Shaping a minibinder against an HD/PDEase domain protein

The starting design is a 92-residue minibinder that lays two helices and their connecting loop against an HD/PDEase domain-containing protein from Ktedonobacterales. All structures and binding effects here are computed predictions, not experimental measurements.

Target sequence: METLLTRAFTLAAQLHAAQTRKTSIVPNTPYLGHLLEVAGIVQSNGAPEVAVAAALLHDAIEDQGAATRELIQDQLGPEVLALVEECTEPGTGGATKAPWRERKEGYLQQVLRASTAALLIKCADKLQNARDLRKQVYLEGEQAYAAFTRGKADKLWFYHTFVQTARERQQVLQQSQLDQPLLRAIDYLLIELDEVLTDLDSPGNRRQAPNLQEIGSGRDKGEVGV

Starting design: MRRRRRYRFTRRERRRQSRNLRDLFVGLFRSAAEANGEPFDESDFDDIDFADLFMGPRARETLESLLELFEHYRRNGRFPFLSRFLRALRRR

In silico complex, binder last:
């Protein structure tokens, strides 16, 4: 007797098994870690299981291809698939791929139409990505941006525009009397994301102490104390 | 002192990551245990550094072990090595 979340975890782990997280400080880190963190943020903000399952799979169609839609529907159901579709750039799985800026503008149009649950997932995803980037910038300085095909300015433009767009959508969604706890959660995540982006806008990480270079081993003194 | 704020956000984020991951897995295993009439003790998840498990140098091994555990669950409707698996994770 499998539960929805056990099916979702297993499917996400299988689909992303060979995929690595390119922004990780630790080489060969499985992509699943990113998916688990996003799902954890979504769950910690009170989302229903369908949204937590969709968070685990939110990159599955994008990264693993159009045939993944059938797997998600068959194993997780149409409600999960609908949310994953909301998280997938338009035209994914087609024969041609539009230029980067055009794809991101299309993504932002999806944000303007997002359901509350999809907006929460999108905010959690961008927050987790931005936190990883801030940590990488803290540890490596501007070299952290060398891994991206687009430069720092384009990356930050997209993050800042996402926040603006998500706040606009949130205001529209607030006009209903529905989903108030999740809308408050979205506001919280956007406040956190703004803080991360403010840090990324400043050139402050170039003076890191040597002691932080030893963080990353699971057995050392990196335990969170304060 | 000037580095305390930046260092603190890193430590605060790691604690938040670990708590969110712990709660996700506690919920996952509790739901599965209840669905199959298996005993469940949330304290078995104490003293596990969940952020390290998925973001540290052992992340690949952790993923492989979890996949084996869930493959057994899919076939048999229970987690036959859960206590042993969790004890192995508690060592940081």
């Amino acid at each position: 007797m499998e539960t929805l979340l056990t099916r979702a975890f297993t499917l996400a782990a299988q689909l992303h098994a060979a995929q690595t997280r390119k922004t990780s400080i630790v080489p060969n880190t499985p992509y699943l870690g990113h998916l688990l963190e996003v799902a954890g943020i979504v769950q910690s903000n009170g989302a229903p299981e369908v949204a937590v399952a969709a968070a685990l799979l939110h990159d599955a169609i994008e990264d693993q291809g159009a045939a993944t839609r059938e797997l998600i529907q068959d194993q997780l159901g149409p409600e999960v698939l609908a949310l994953v579709e909301e998280c997938t750039e338009p035209g994914t799985g087609g024969a041609t791929k539009a230029p980067w800026r055009e794809r991101k503008e299309g993504y932002l149009q999806q944000v303007l139409r997002a359901s509350t649950a999809a907006l929460l997932i999108k905010c959690a995803d961008k927050l987790q990505n931005a936190r990883d980037l801030r940590k990488q910038v803290y540890l490596e300085g501007e070299q952290a941006y060398a891994a991206f095909t687009r430069g720092k300015a384009d990356k930050l433009w997209f993050y800042h525009t996402f926040v603006q767009t998500a706040r606009e959508r949130q205001q529209v969604l607030q006009q209903s009397q529905l989903d108030q706890p999740l809308l408050r959660a979205i506001d919280y995540l956007l406040i956190e994301l703004d803080e991360v982006l403010t840090d990324l806008d400043s050139p402050g990480n170039r003076r890191q102490a040597p002691n932080l270079q030893e963080i990353g081993s699971g057995r050392d003194k990196g335990e969170v104390g304060v | 002192m000037r580095r305390r704020r930046r260092y603190r956000f890193t430590r605060r984020e790691r604690r938040r990551q670990s708590r969110n991951l712990r709660d996700l897995f506690v919920g996952l295993f509790r739901s599965a245990a209840e669905a199959n009439g298996e005993p469940f003790d949330e304290s078995d998840f104490d003293d596990i550094d969940f952020a390290d498990l998925f973001m540290g140098p052992r992340a690949r091994e952790t993923l492989e072990s979890l996949l084996e555990l869930f493959e057994h669950y899919r076939r048999n409707g229970r987690f036959p090595f859960l206590s042993r698996f969790l004890r192995a994770l508690r060592r940081r």

On the binder's first helix, E13 forms salt bridges with target R131 and R134, while L21, L24, F25 and L28 cover a largely nonpolar surface made of target T6, F9, L36 and A39. F54 joins them from the loop. The second helix sets L63 against target P30 and L32, and L66 and F70 against target F9.

Each design is made from the parent sequence, meaning the best so far. Residues belong to the binder unless marked as the target's.

1. Q: Is the R15Y variant predicted to hold onto the target as well as the starting design? A: Yes, about as well. Neither arginine nor tyrosine makes a steady target contact from this first-helix position. The pose shifts and some contacts go, including E71's hydrogen bond to target Q14, at no apparent cost. The parent sequence stays.

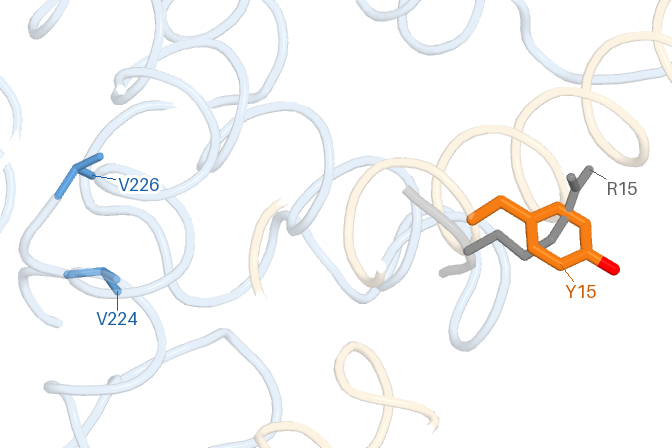
R15Y, with the old side chain in gray, the new one in orange, and target V224 and V226 in blue. Dashes in these pictures mark polar contacts in a single prediction; the description keeps to bonds found in a majority of the models.

2. Q: Is the R3W version predicted to be a better binder than the parent sequence? A: No, they are on par. R3, at the start of the first helix, rests against target A209, whereas tryptophan finds no lasting partner. That contact seems dispensable, and the substitution is not kept.

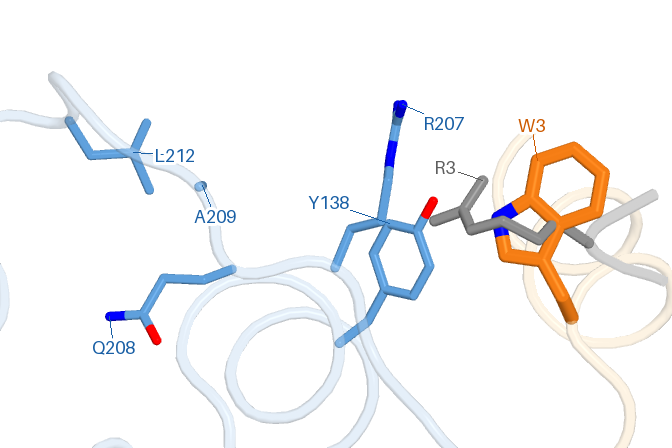
R3W, shown with target Y138, R207, Q208, A209 and L212.

3. Q: True or false: relative to the parent sequence, R11N/R12M would favor binding. A: False; predicted binding is essentially unaffected. These first-helix positions have no steady hold on the target before or after, which probably explains why removing their positive charges matters so little. Both arginines stay.

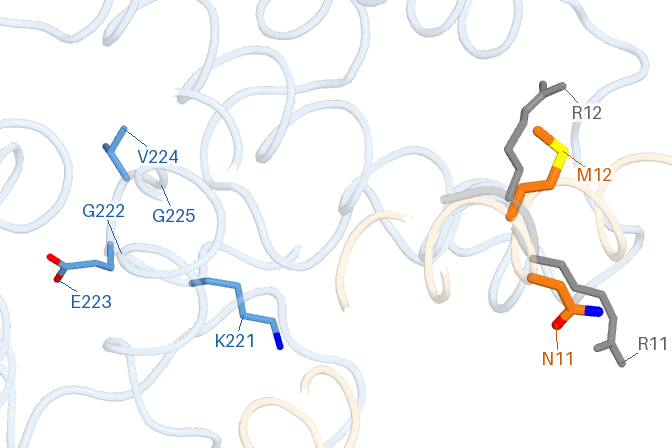
R11N/R12M, shown with the target stretch from K221 to G225.

4. Q: Does the S31R variant still hold onto the target as well as before? A: Yes, about as well in the model. S31, on the first helix, only grazes target T3 and E49. Arginine shifts the pose and merely brushes target T3, forming no salt bridge with the glutamate. The parent sequence is unchanged.

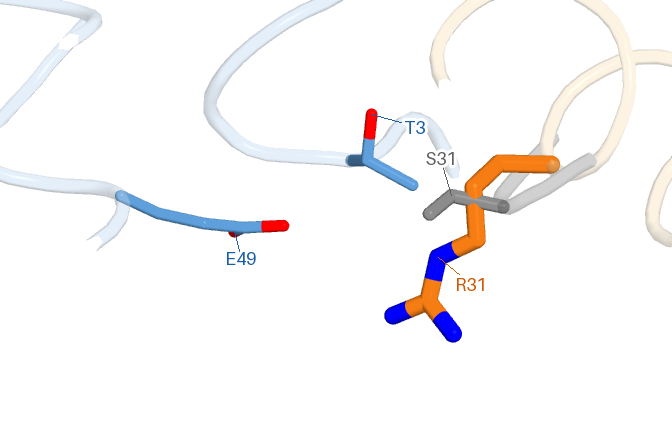
S31R, shown with target T3 and E49.

5. Q: Does L24I/G56V make a better binder than the parent sequence? A: No, it is predicted to be a far poorer one. L24, on the first helix, lies against target L36 and A39, while isoleucine meets target A39 and G40. Loop position 56 skims target V26 either way. The pose moves, and D23 loses its backbone hydrogen bond with target Q43. Isoleucine's branching near the backbone may fit badly, or the loop may need glycine's flexibility, but this design cannot separate the two. Both substitutions are dropped.

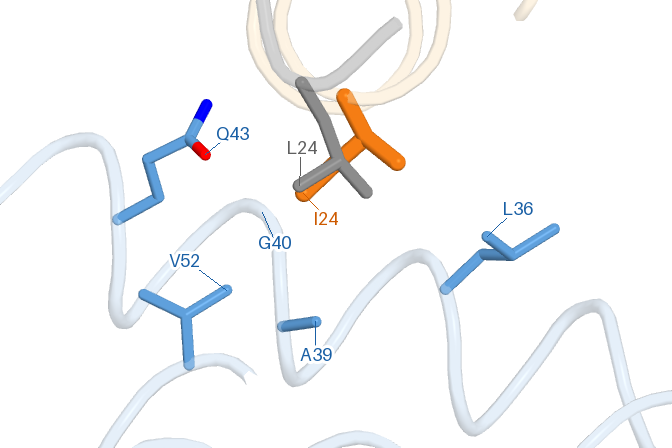
L24I, shown with target L36, A39, G40, Q43 and V52.

6. Q: True or false: D23E/R74K would favor binding. A: False; modelled binding is about the same. On the first helix, glutamate preserves D23's charge and backbone hydrogen bond with target Q43. On the second, lysine still touches target E2 but gives up R74's salt bridge to it and the contact with target T10. That bridge appears inessential, and neither substitution is kept.

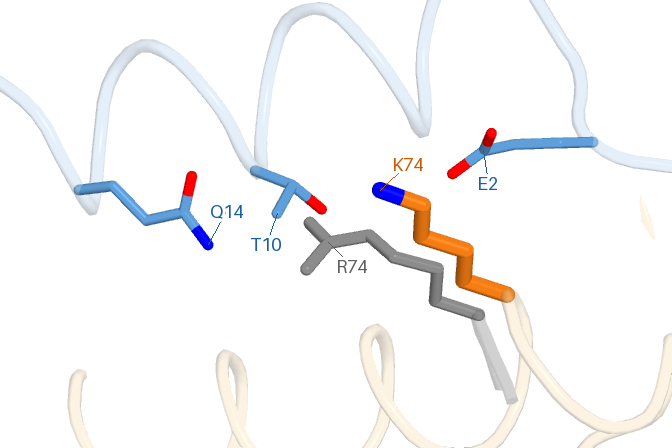
R74K, shown with target E2, T10 and Q14.

7. Q: Does the L28N/P57L variant hold on as well as the parent sequence? A: No, it is predicted to hold on far less well. In the parent, L28 on the first helix leans on target T6, and P57 in the loop lightly touches target V26. The variant cannot be placed reliably, so its contacts are unknown. A polar amide on a nonpolar face could be responsible, as could losing proline's stiffness. Both are discarded.

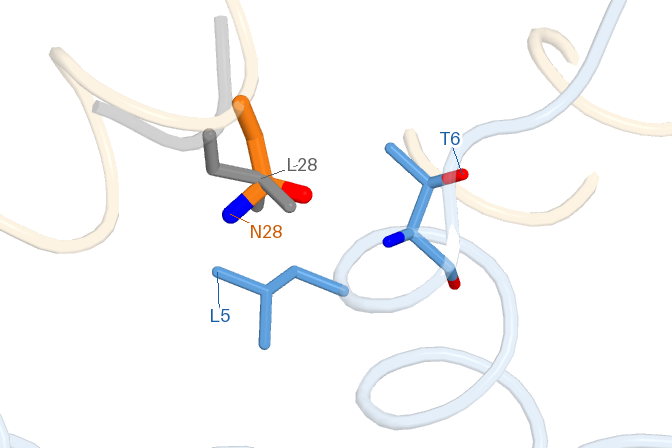
L28N laid onto the earlier design's pose, with target L5 and T6.

8. Q: Is the Q17F version a better binder than the parent sequence? A: No, its predicted binding is far poorer. Q17, on the first helix, lies against target E37 and hydrogen-bonds to it. With phenylalanine, the model finds no trustworthy arrangement. A bulky ring that cannot hydrogen-bond plausibly sits badly beside that carboxylate. Q17 stays.

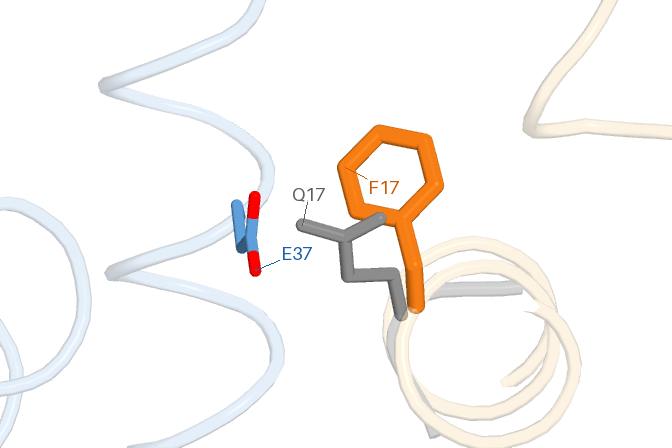
Q17F, shown with target E37.

9. Q: True or false: relative to the parent sequence, M55S/L63I would favor binding. A: True, the prediction improves. In the loop, M55 only brushes target V26, G33 and E37, whereas serine hydrogen-bonds to target K135. On the second helix, isoleucine keeps leucine's contacts with target P30 and L32. The pose shifts, adding hydrogen bonds from R16 to target Y188 and from N20 to target S44, while L21 leaves target L36. The new seating may explain the gain, though neither substitution can be credited alone. This becomes the parent sequence.

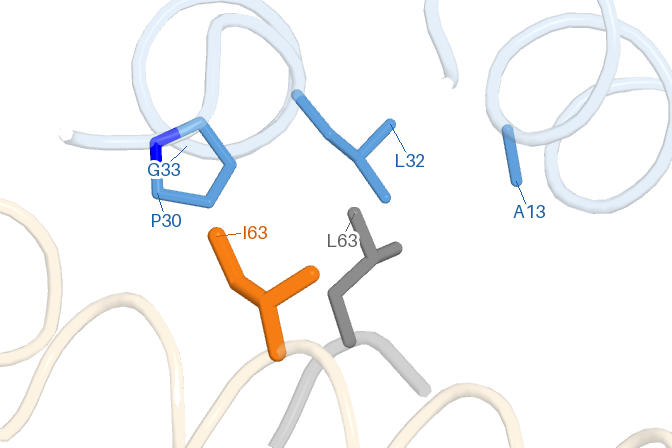
L63I, shown with target A13, P30, L32 and G33.

10. Q: Does the L21M/A35W variant hold on as well as the new parent sequence? A: Yes, it is expected to do about as well. Methionine keeps L21's contact with target E37 and also reaches target L36. Farther along the first helix, tryptophan settles against target M1, which alanine hardly reaches. The added contact brings no net benefit, so neither is carried forward.

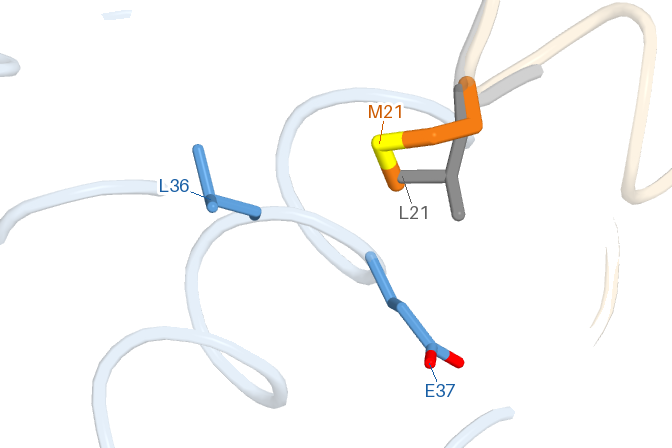
L21M, shown with target L36 and E37.

11. Q: Is the S55F version a better binder than the parent sequence? A: No, they are computed to be on par. The loop trades serine's hydrogen bond to target K135 for a ring resting on target G33. As the pose shifts, F9 gains contact with target Y138, while R16 and N20 lose their hydrogen bonds to target Y188 and S44. Gains and losses may cancel, and S55 remains.

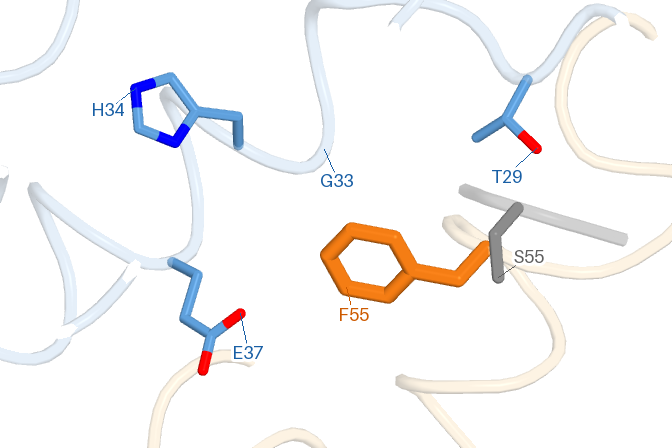
S55F, with the old binder laid onto the new pose and target T29, G33, H34 and E37 drawn.

12. Q: True or false: D23A would favor binding. A: True, according to the model. Aspartate's backbone hydrogen bond with target Q43 gives way to alanine nestling against target S44. R16 now lies along target E192, and N36 and Y73 hydrogen-bond to the backbone of target M1, although S55 lets go of target K135. A small, uncharged, helix-favoring residue may suit this spot better than an acid. D23A joins the parent sequence.

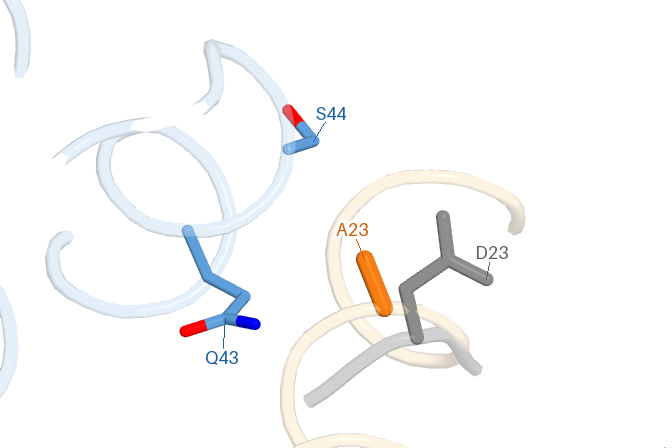
D23A, shown with target Q43 and S44.

13. Q: Does the L24F variant still hold on as well as before? A: No, its predicted hold is weaker. Leucine fits against target L36, A39 and G40. Phenylalanine leaves the glycine and extends to target F9, V52 and L56, but R16 loses its hydrogen bond to target Y188 and N20 its close fit with target S44. The larger ring may gain local contact by unsettling the rest of the helix. L24 stays.

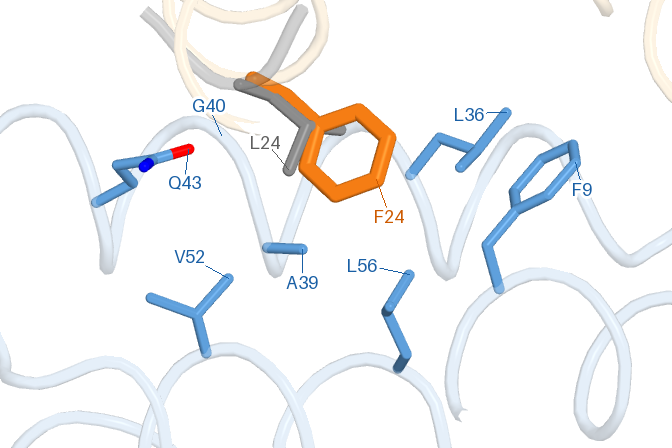
L24F, shown with target residues including F9, L36, A39, V52 and L56.

14. Q: Does D52A make a better binder than the parent sequence? A: No, it is predicted to be a poorer one. D52 forms a salt bridge from the loop to target K135, and alanine offers no steady contact in return. The pose shifts, and R16's hydrogen bond to target Y188 goes too. The charge pair probably helps anchor the loop, and D52 is retained.

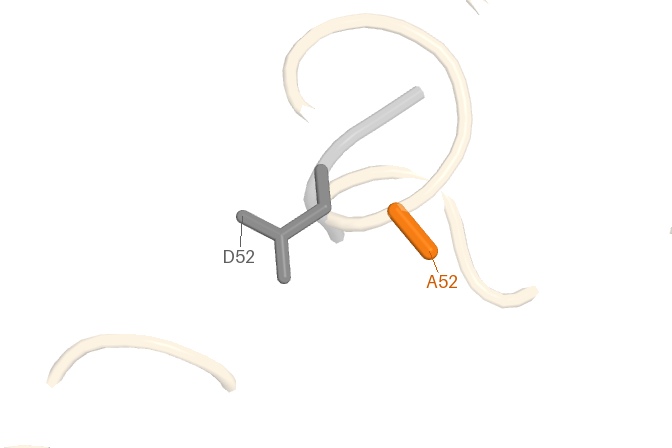
D52A, with the old binder laid onto the new pose and no target residue close enough to draw.

15. Q: True or false: relative to the parent sequence, G27S would favor binding. A: False; it is predicted to disfavor binding. G27, on the first helix, just skims target L5 and Q43. Serine hydrogen-bonds to that glutamine, but A23 parts from target S44 and N36 loses its bond to target M1. Even a small side chain may disturb how the helix sits here. Glycine stays.

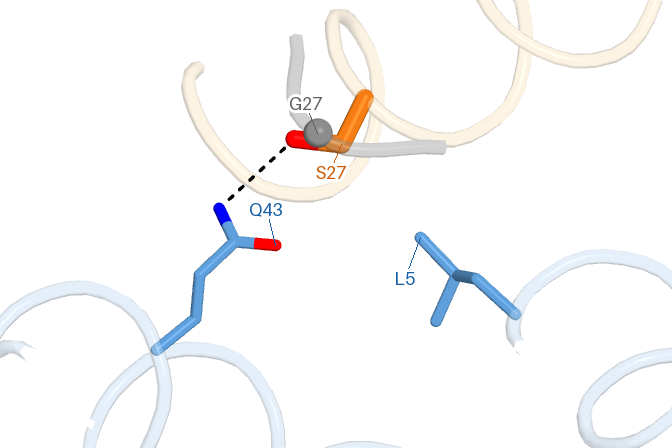
G27S, shown with target L5 and Q43.

16. Q: Does the S55N variant hold on as well as the parent sequence? A: No, it holds on less well in the model. Serine now only grazes target V26 and E37, and asparagine adds equally faint touches with target S24 and T29. These contacts do not explain the decline, and neither does size alone, since phenylalanine is tolerated in the earlier parent. A shift in pose may contribute. S55 is kept.

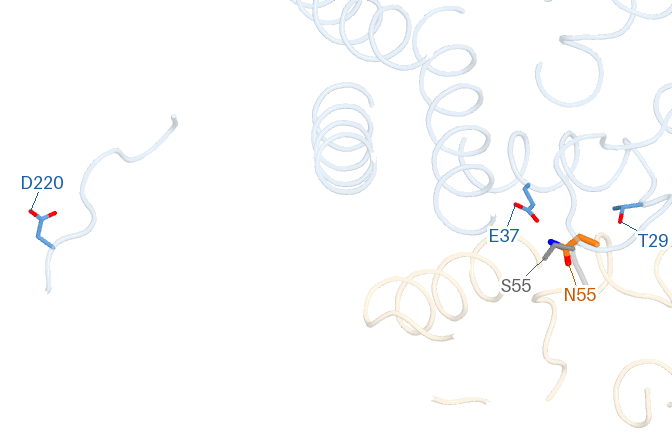
S55N, shown with target T29, E37 and D220.

17. Q: Is the R2I version a better binder than the parent sequence? A: No, the predictions are on par. R2, at the tip of the first helix, sits near another positive charge, target R206. Isoleucine removes that pairing and makes no steady contact. Any repulsion seems minor, and the parent sequence stands.

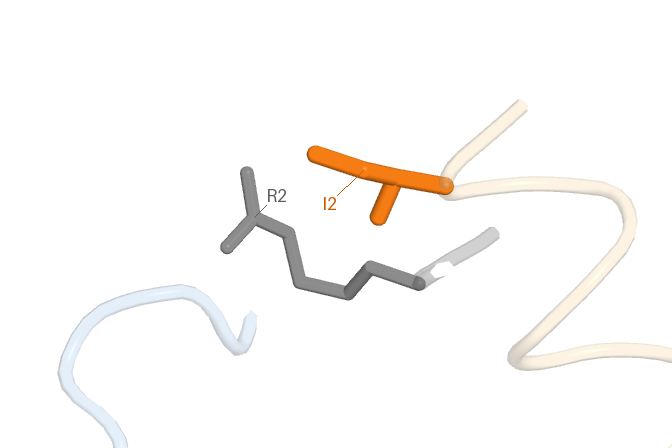
R2I, with the old binder laid onto the new pose and no target residue near enough to show.

18. Q: True or false: A35Y would favor binding. A: False; it is expected to disfavor binding. Alanine rests against target M1. Tyrosine keeps that contact, reaches target T3 and hydrogen-bonds to the backbone of target M1, while N36 loses its own bond there. The exchange may be unfavorable. Bulk alone is a doubtful explanation, given the neutral result for L21M/A35W in an earlier parent. The substitution is dropped.

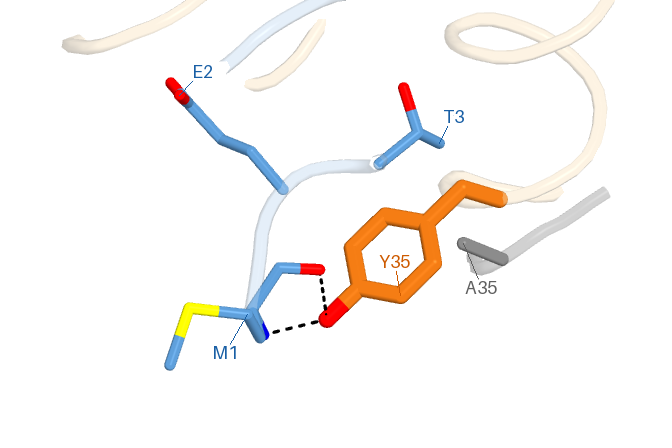
A35Y, shown with target M1, E2 and T3.

The best design overall carries D23A/M55S/L63I. It is predicted to bind far better than the starting design, with a confidently modelled interface.

Final design: MRRRRRYRFTRRERRRQSRNLRALFVGLFRSAAEANGEPFDESDFDDIDFADLFSGPRARETIESLLELFEHYRRNGRFPFLSRFLRALRRR

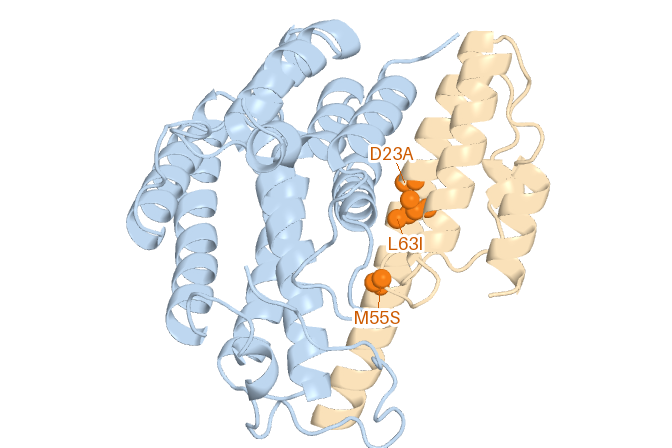
The final complex, with the target in pale blue, the binder in pale orange and the side chains changed by D23A/M55S/L63I as orange spheres.

What does this target want from a binder? The predictions favor a nonpolar core: L24 and F54 against target L36, I63 against target P30, and L28, L66, L67 and F70 around target F9. Matched charges border it, pairing E13 with target R131 and R134, R16 with target E192, and D52 with target K135. N20 hydrogen-bonds to target S44, and N36 and Y73 to the backbone of target M1. Many of these positions are never substituted, so their roles rest on the modelled structure alone.

Among those that are varied, the predictions favor polar glutamine at 17, small alanine at 23, leucine at 24, glycine at 27, an acid at 52, and S55 together with I63. They argue against phenylalanine at 17 or 24, serine at 27, tyrosine at 35, alanine at 52 and asparagine at 55, and strongly against the pairs L24I/G56V and L28N/P57L. An extra local contact is not enough to improve predicted binding, so judge each side chain by what it does to the whole interface.